Designing a nanobody against arsenate reductase

The target is an arsenate reductase from Carnobacteriaceae, possibly a single domain of the protein.

Target sequence: MLVYYGHPTCTTCKRAEKWLDVNNIAYDWKNIKEETPSKELLTQLLENETVTKRRLFNTSGNLYKELGLKDKLDDLTTEEAVAYLINDGMLIRRPFVTNGKEVTVGFKEDQFSEIWG

Starting nanobody: QVQLVESGGGPVEAGGSLRLSCAASGRTYDIRMMAWFRQAPGKEREFLSVLGRYSTRPSIADSVKGRFTMSRDPAKITVYLQMNGLKPEDTAVYYCAAARTSYRSGEVTPSYFDDWGQGTQVTVSS

This is the structural model for those sequences.
Amino acid sequence: MLVYYGHPTCTTCKRAEKWLDVNNIAYDWKNIKEETPSKELLTQLLENETVTKRRLFNTSGNLYKELGLKDKLDDLTTEEAVAYLINDGMLIRRPFVTNGKEVTVGFKEDQFSEIWG
Amino acid sequence: QVQLVESGGGPVEAGGSLRLSCAASGRTYDIRMMAWFRQAPGKEREFLSVLGRYSTRPSIADSVKGRFTMSRDPAKITVYLQMNGLKPEDTAVYYCAAARTSYRSGEVTPSYFDDWGQGTQVTVSS
Repeated sequence: MLVYYGHPTCTTCKRAEKWLDVNNIAYDWKNIKEETPSKELLTQLLENETVTKRRLFNTSGNLYKELGLKDKLDDLTTEEAVAYLINDGMLIRRPFVTNGKEVTVGFKEDQFSEIWG
Repeated sequence: QVQLVESGGGPVEAGGSLRLSCAASGRTYDIRMMAWFRQAPGKEREFLSVLGRYSTRPSIADSVKGRFTMSRDPAKITVYLQMNGLKPEDTAVYYCAAARTSYRSGEVTPSYFDDWGQGTQVTVSS
């Protein structure tokens, strides 16, 4: 069972959700503003370098800019970065999709086909 | 939270038609699928139909296939159950349900659904 973290205002999310439905792939939808991926999963992603900090953060978002994270991001420890992300899920790049082991952030159709298809 | 309100039930003669509506309010973007169930006196809830958020073709239970159809208002999170050729055996309380989990093939059970309406009574007289 996939867990899907998205947001109603996210146009990329609409494309990903439609792709999953058309391909008959079930997912549990969660609003990322209200629920984030676990601290443990986010920590693993960054420690294992599965996803870079820049890719995991919603770097185009207003909150990211307001917090001045562009100037800080490279200097954050994994613990500091995860603390930001769990404190406000709008800092996480959407959609965030996982089965507990594998993860995608954002939407690219070929990536979705390889990992979720 | 999602609130669901059914309407359109009531008495109808055998062979007649009814159209049930279910209006959703609250966190409607969370909804991934909506379904119709019914419960006759002394029986368990019976699955009738389900429609996914981005789907245009409902899955319909064999017991009512050809007589019942499900549809959605494209502008709103409102689903309909069109019931034709009604029989006394269709007498039941009809429930609308919504889930945050998207549609899966196979058996659709009440446990998949997070939110339920209060139900609307349909009574089919002979």

The site on the target takes in a helix bearing Glu17, Lys18 and Asp21, a strand running through Tyr27, Asp28 and Trp29, and loop residues including Met1, Pro8, Asn24, Ala26 and Glu34. Numbering is sequential along each chain, with no antibody scheme applied. All structures and binding outcomes here are computed by a model, not measured. Each step makes replacements in the template, the best design so far, and is compared with it.

Q: Arg104, in the binder's CDR3 loop, only grazes the target's Ala26. What does Arg104→Ala do?

A: The variant is predicted to bind more tightly and becomes the template. Ala104 rests against the target's Asn24 and Ala26. A methyl group probably fits closer to this loop than a long, flexible, charged chain can.

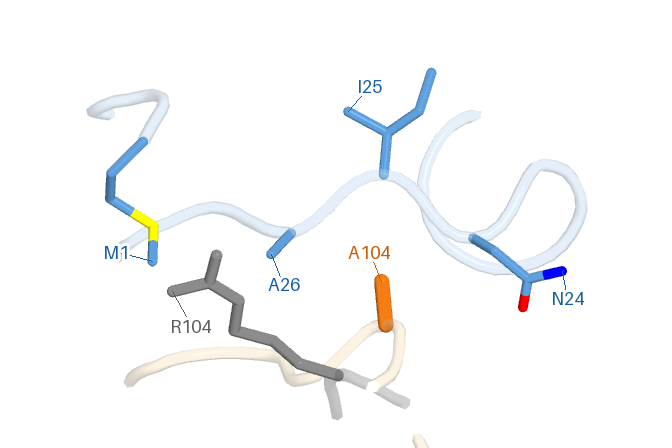
Arg104→Ala beside the target's Asn24 and Ala26, with the old side chain in gray, the new one in orange and target residues in blue. Only one of the repeated predictions is pictured each time, with dashes for its possible hydrogen bonds; the text goes by what most predictions agree on, which may be fewer bonds.

Q: Thr101 in CDR3 lies against the target's Met1 and hydrogen-bonds to its Asp28. How does Thr101→Arg fare?

A: Predicted affinity rises, and the replacement is kept. Arg101 still touches Met1 and now forms a salt bridge with Asp28. Meeting that carboxylate with a positive charge is the likely source of the gain.

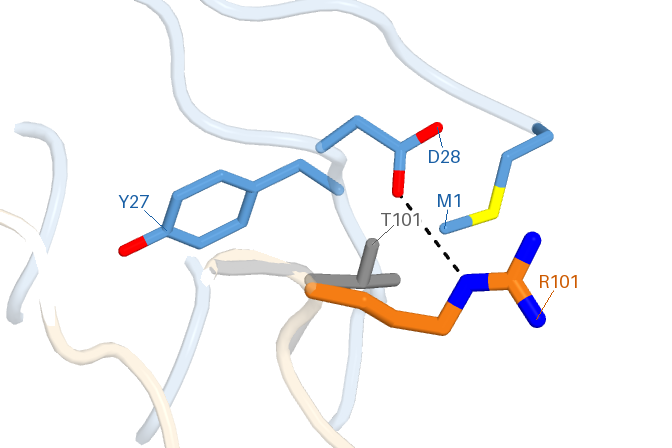
Thr101→Arg with the target's Met1, Tyr27 and Asp28.

Q: Next to Arg101 and its salt bridge, the binder's Ser102 contacts the target's Tyr27, hydrogen-bonding to that residue's backbone through both its own backbone and its hydroxyl. What follows from Arg101→Tyr/Ser102→Asn?

A: The pair ranks far worse and is dropped. The model cannot place this nanobody on the target with confidence, so there are no new contacts to interpret. Losing the charge and crowding the strand are both plausible causes, and this step cannot separate them.

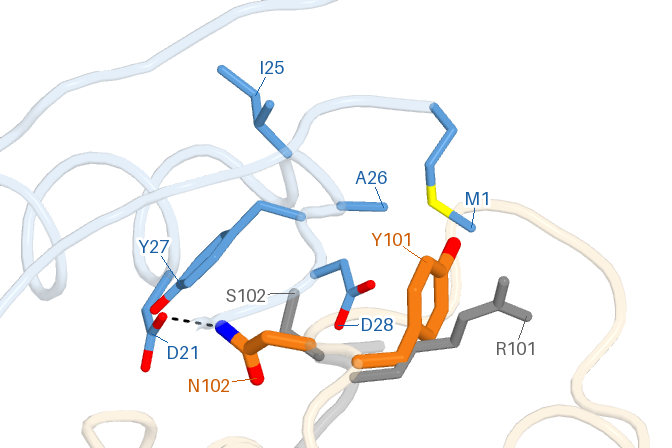
Arg101→Tyr/Ser102→Asn near the target's Met1, Tyr27 and Asp28.

Q: Asp30 in CDR1 leans on the target's Trp29, and Ser102 bonds to the target's Tyr27. What about Asp30→Glu/Ser102→Ala?

A: This design is inferior by the score, so the template stands. Glu30 still touches Trp29 but puts its negative charge near the target's Glu34. Ala102 keeps the bond between backbones and loses the one made by the hydroxyl. Either effect could contribute.

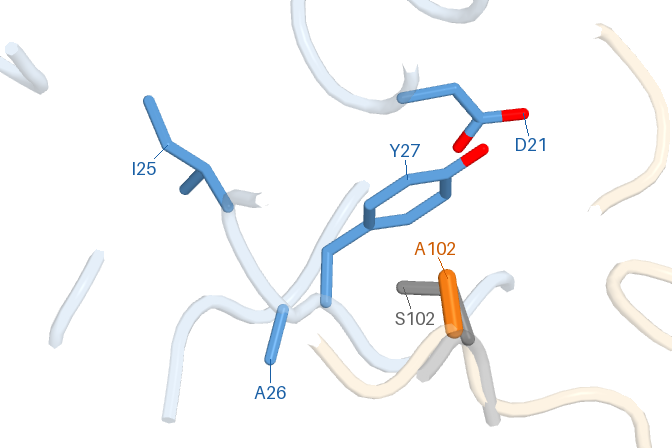
Ser102→Ala with the target's Ile25, Ala26 and Tyr27.

Q: Arg27 in CDR1 forms a salt bridge with the target's Glu34. What is the effect of Arg27→Asn?

A: Binding is predicted to be weaker, and the arginine stays. Asn27 makes no lasting contact with the target. Shorter and neutral, it seems to lack both the reach and the charge to engage Glu34.

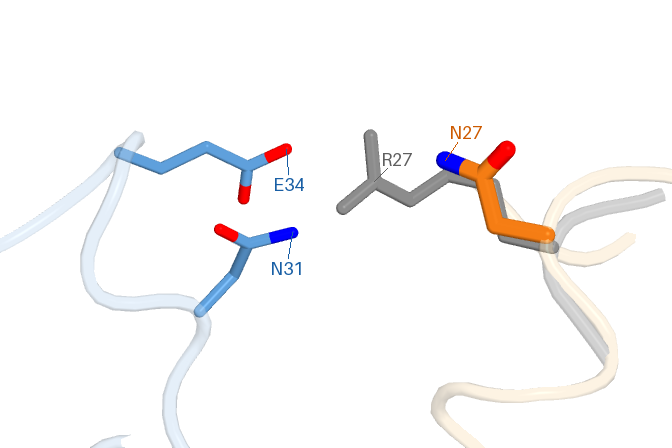
Arg27→Asn with the target's Asn31 and Glu34.

Q: In CDR2, Gly52 just brushes the target's Asp21. The binder's Tyr54 lies along the target's Glu17, Lys18 and Asp21, hydrogen-bonding to Glu17 and, through its backbone, to Asp21. How does Gly52→Ala/Tyr54→Phe compare?

A: It outperforms the template in silico, and both replacements go forward. Ala52 packs against Asp21, while Phe54 gives up the bond to Glu17 but retains the other helix contacts. Elsewhere, the binder's Asp30 gains a hydrogen bond to the target's Trp29, and its Ala104 slips off the target's Ala26. A snugger fit to the helix may be responsible, though neither replacement can be credited alone.

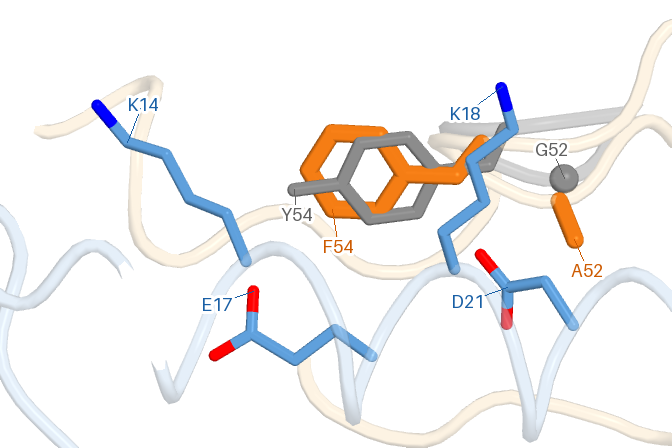
Gly52→Ala/Tyr54→Phe against the target's Glu17, Lys18 and Asp21.

Q: The binder's Ser102 still holds the target's Tyr27 by backbone and hydroxyl. What does Ser102→Ala do by itself?

A: Predicted affinity falls sharply, and the variant is discarded. Ala102 preserves the packing and backbone pairing but cannot make the side-chain bond. The binder's Asp30 also loses its hydrogen bond to the target's Trp29. The hydroxyl appears to help fix CDR3 against the strand, perhaps steadying the wider interface too.

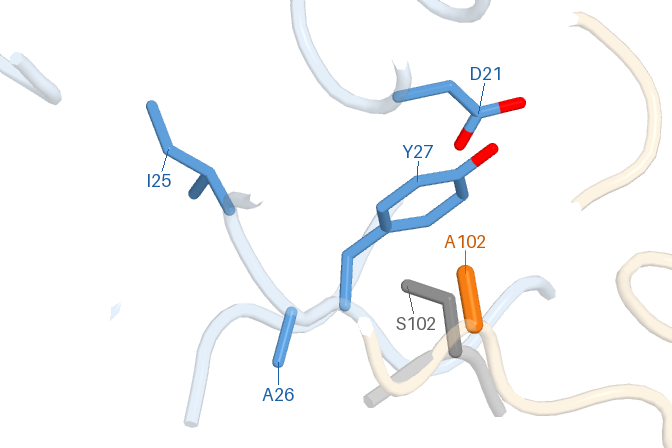
Ser102→Ala alongside the target's Ala26 and Tyr27.

Q: In this template the binder's Asp30 both touches and hydrogen-bonds to the target's Trp29, while Ser102 bonds to the target's Tyr27. Where does Asp30→Glu/Ser102→Ala land here?

A: It ranks worse and is not adopted. Glu30 loses the hydrogen bond and again approaches the like-charged Glu34 of the target, and Ala102 lacks the hydroxyl bond. Yet the drop is smaller than for Ser102→Ala alone, so the glutamate cannot be said to add harm, however unfavorable its contacts look.

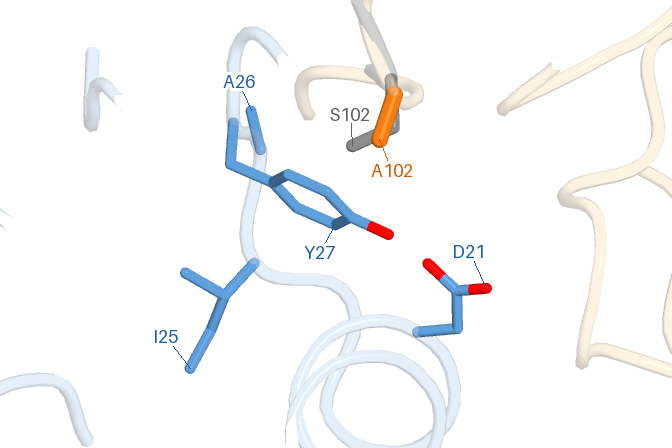
Ser102→Ala near the target's Asp21, Ala26 and Tyr27.

Q: Ser105 in CDR3 has no persistent contact with the target. What happens with Ser105→Tyr?

A: The variant underperforms in silico, leaving the template unchanged. Tyr105 finds no stable partner either, so the contacts do not explain the loss.

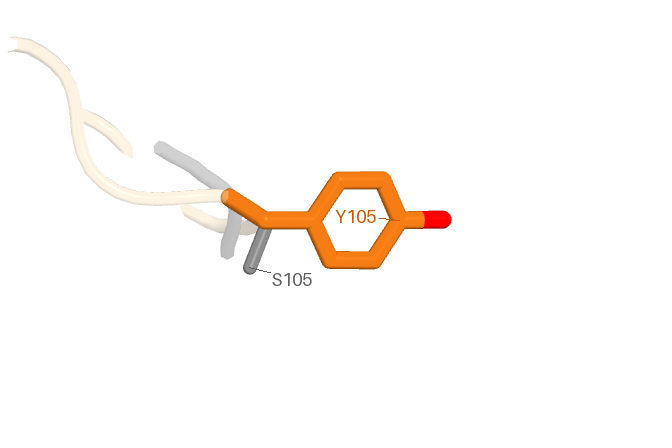
Ser105→Tyr, with no target residue close enough to be drawn.

Q: The binder's Ala104 now sits against the target's Asn24. What comes of the reversal Ala104→Arg?

A: It is predicted to bind more weakly, so alanine remains. Arg104 hardly reaches Asn24. This agrees with the first step and suggests that a compact side chain settles against this loop more readily.

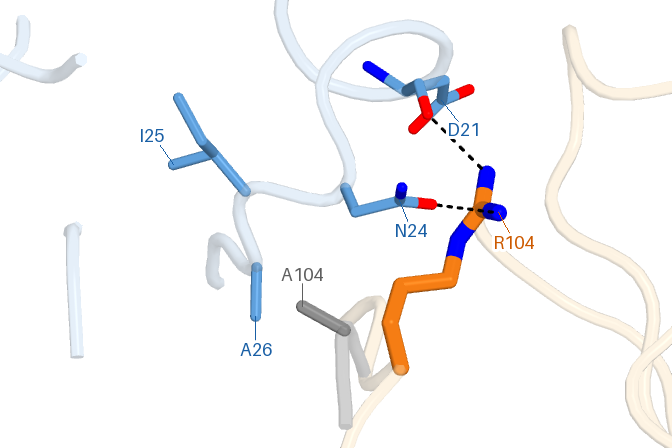
Ala104→Arg with the target's Asn24, Ile25 and Ala26.

Q: In CDR2, Phe54 covers the target's Glu17, Lys18 and Asp21, while Arg57 makes no steady contact. How does Phe54→Tyr/Arg57→Ile turn out?

A: The pair is superior by the score and becomes the template. Tyr54 makes the same contacts as phenylalanine, without regaining the bond to Glu17, and Ile57 stays clear of the target. The contacts leave the gain unexplained, and it could come from either replacement or both.

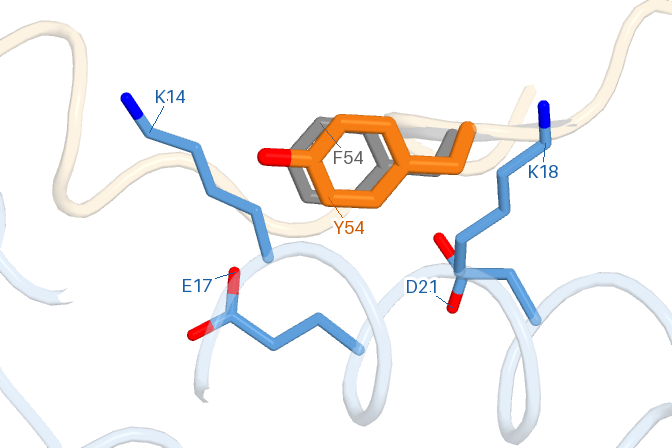
Phe54→Tyr with the target's Glu17, Lys18 and Asp21.

Q: In CDR3, Arg100 pairs backbone to backbone with the target's Trp29, as Ser102 does with the target's Tyr27. What is the result of Arg100→Lys/Ser102→Ala?

A: Predicted affinity falls, and neither replacement is kept. Both backbone bonds survive, but the hydroxyl bond to Tyr27 is gone. That loss may be enough to account for the result, leaving the lysine's own effect uncertain.

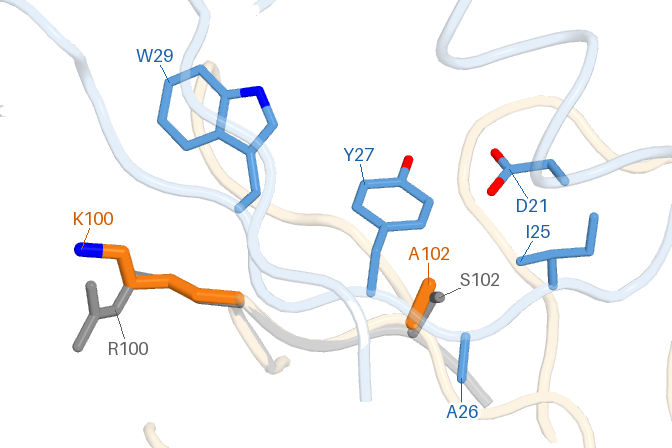
Arg100→Lys/Ser102→Ala along the target's Tyr27 and Trp29.

Q: With Tyr54 and Ile57 in the binder, its Ser102 has the same hold on the target's Tyr27. How does Ser102→Ala alone do in this setting?

A: It ranks worse and is set aside. Ala102 again packs and pairs with the strand but has no hydroxyl to offer. The penalty is milder than on the previous template, though it points to the same missing bond.

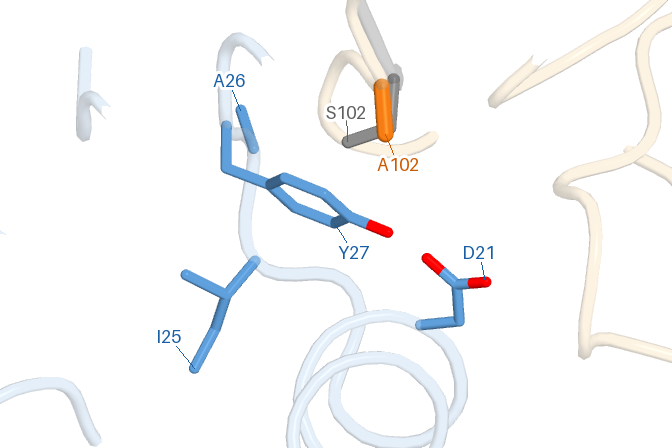
Ser102→Ala next to the target's Ile25, Ala26 and Tyr27.

Q: The binder's Ser102 bonds to the target's Tyr27, whereas its Ser105 has no regular partner. What does Ser102→Ala/Ser105→Tyr give?

A: The design is far inferior by the score and goes no further. Ala102 forfeits the side-chain bond, and Tyr105 adds no steady contact. The fall is larger than with alanine alone, suggesting that the tyrosine carries a cost of its own.

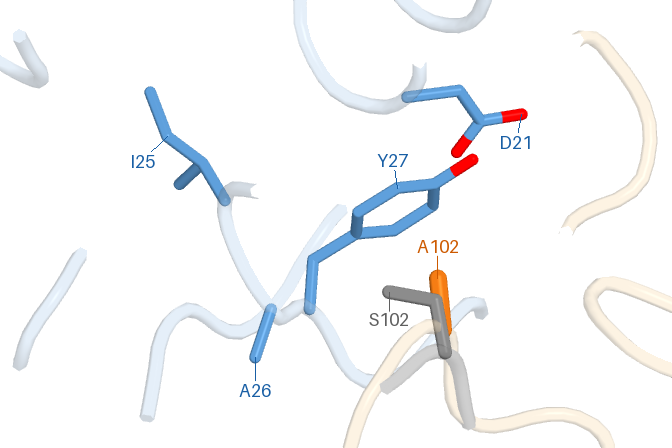
Ser102→Ala facing the target's Ala26 and Tyr27.

Q: The binder's Ser105 remains out of steady contact with the target. What about Ser105→Tyr alone on this template?

A: It is predicted to bind more weakly, and serine is retained. Tyr105 only skims the target's Asn24. The bulky ring might disturb the shape of CDR3, but the contacts show no clear cause.

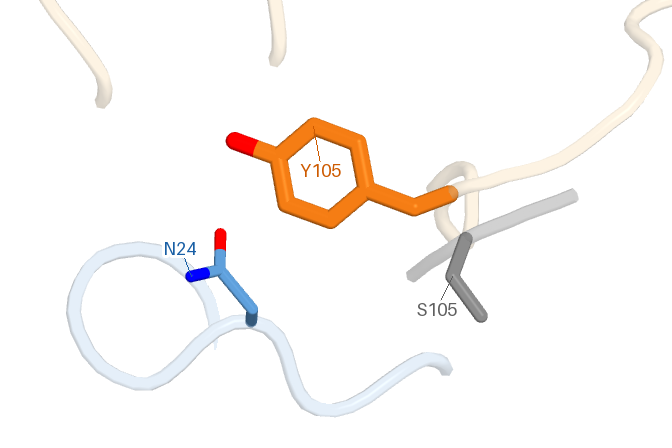
Ser105→Tyr beside the target's Asn24.

Q: Tyr29 in CDR1 packs against the target's Pro8 and Trp29 and hydrogen-bonds to its Glu17. The binder's Ala104 currently rests on the target's Ala26. How does Tyr29→Trp/Ala104→Ser perform?

A: It underperforms in silico, and the template holds. The binder's new tryptophan packs on the same residues but makes no bond to Glu17, while Ser104 still touches Ala26. The lost tyrosine hydroxyl is a plausible cause, although the serine may share responsibility.

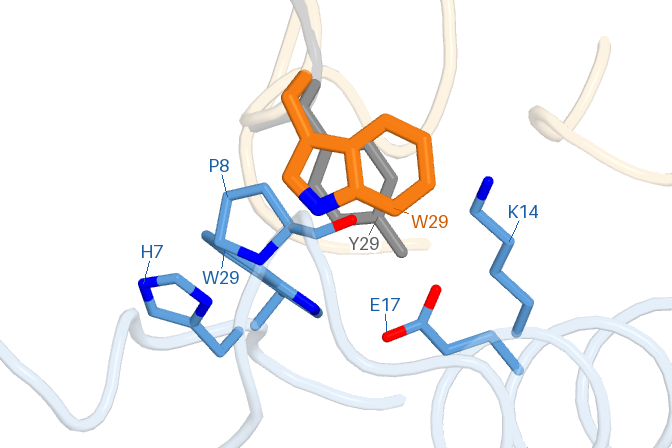
The binder's Tyr29→Trp among the target's Pro8, Glu17 and Trp29.

Q: Arg32 in CDR1 forms a salt bridge with the target's Glu17, hydrogen-bonds to its Tyr27, and lies against its Tyr27 and Trp29. What does Arg32→Val do?

A: Predicted affinity falls steeply, and the replacement is rejected. Val32 still touches both rings but makes neither polar interaction. The binder's Tyr29 loses contact with the target's Trp29, and its Tyr54 comes away from the target's Asp21. A new salt bridge from the binder's Arg53 to Glu17 does not make up for this. Arg32 probably positions its neighbors by spanning the target's helix and strand.

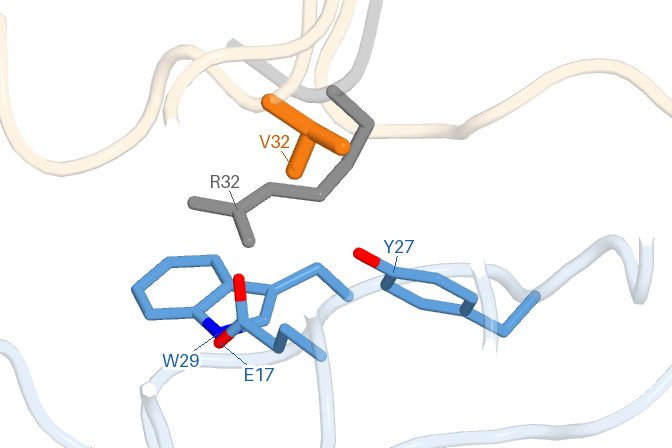
Arg32→Val with the target's Glu17, Tyr27 and Trp29.

The best design overall comes from step 11 and carries Gly52→Ala/Arg57→Ile/Thr101→Arg/Arg104→Ala. It ranks far better than the starting nanobody, and its interface is predicted with confidence.

Final nanobody: QVQLVESGGGPVEAGGSLRLSCAASGRTYDIRMMAWFRQAPGKEREFLSVLARYSTIPSIADSVKGRFTMSRDPAKITVYLQMNGLKPEDTAVYYCAAARRSYASGEVTPSYFDDWGQGTQVTVSS

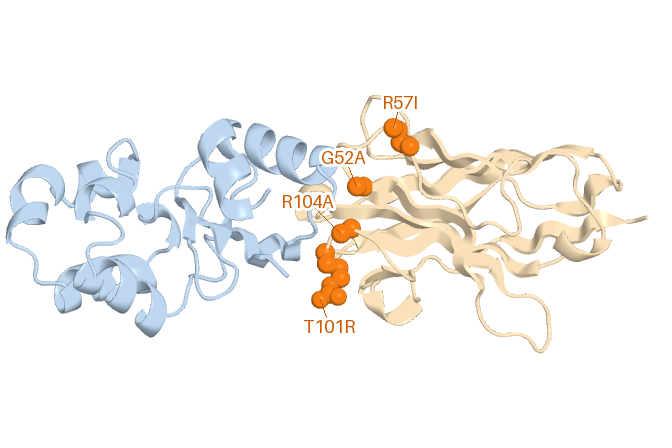
The final complex, with the target in pale blue, the binder in pale orange and side chains that differ from the start as orange spheres.

What does this target want from a binder? The predictions favor long, positive side chains facing its acidic residues: the binder's Arg32 at Glu17, Arg101 at Asp28 and Arg27 at Glu34. They also favor a CDR3 that pairs with the target's strand through the backbones of positions 100 and 102, with serine at 102 adding a hydroxyl bond.

The best-ranked designs lay an aromatic ring at binder position 54 along the target's helix, with alanine at 52 beside it, and keep tyrosine at 29 to combine packing with a bond to the target's Glu17. Binder position 104 does better with alanine than with arginine. Ile57 is part of the best design, but its own contribution is unresolved.

The predictions argue most strongly against removing the binder's Arg32 or the hydroxyl of its Ser102, and against putting tyrosine at 101 together with asparagine at 102. They also disfavor trading Arg27 for a short neutral residue and placing a bulky ring at 105, where it finds little to hold.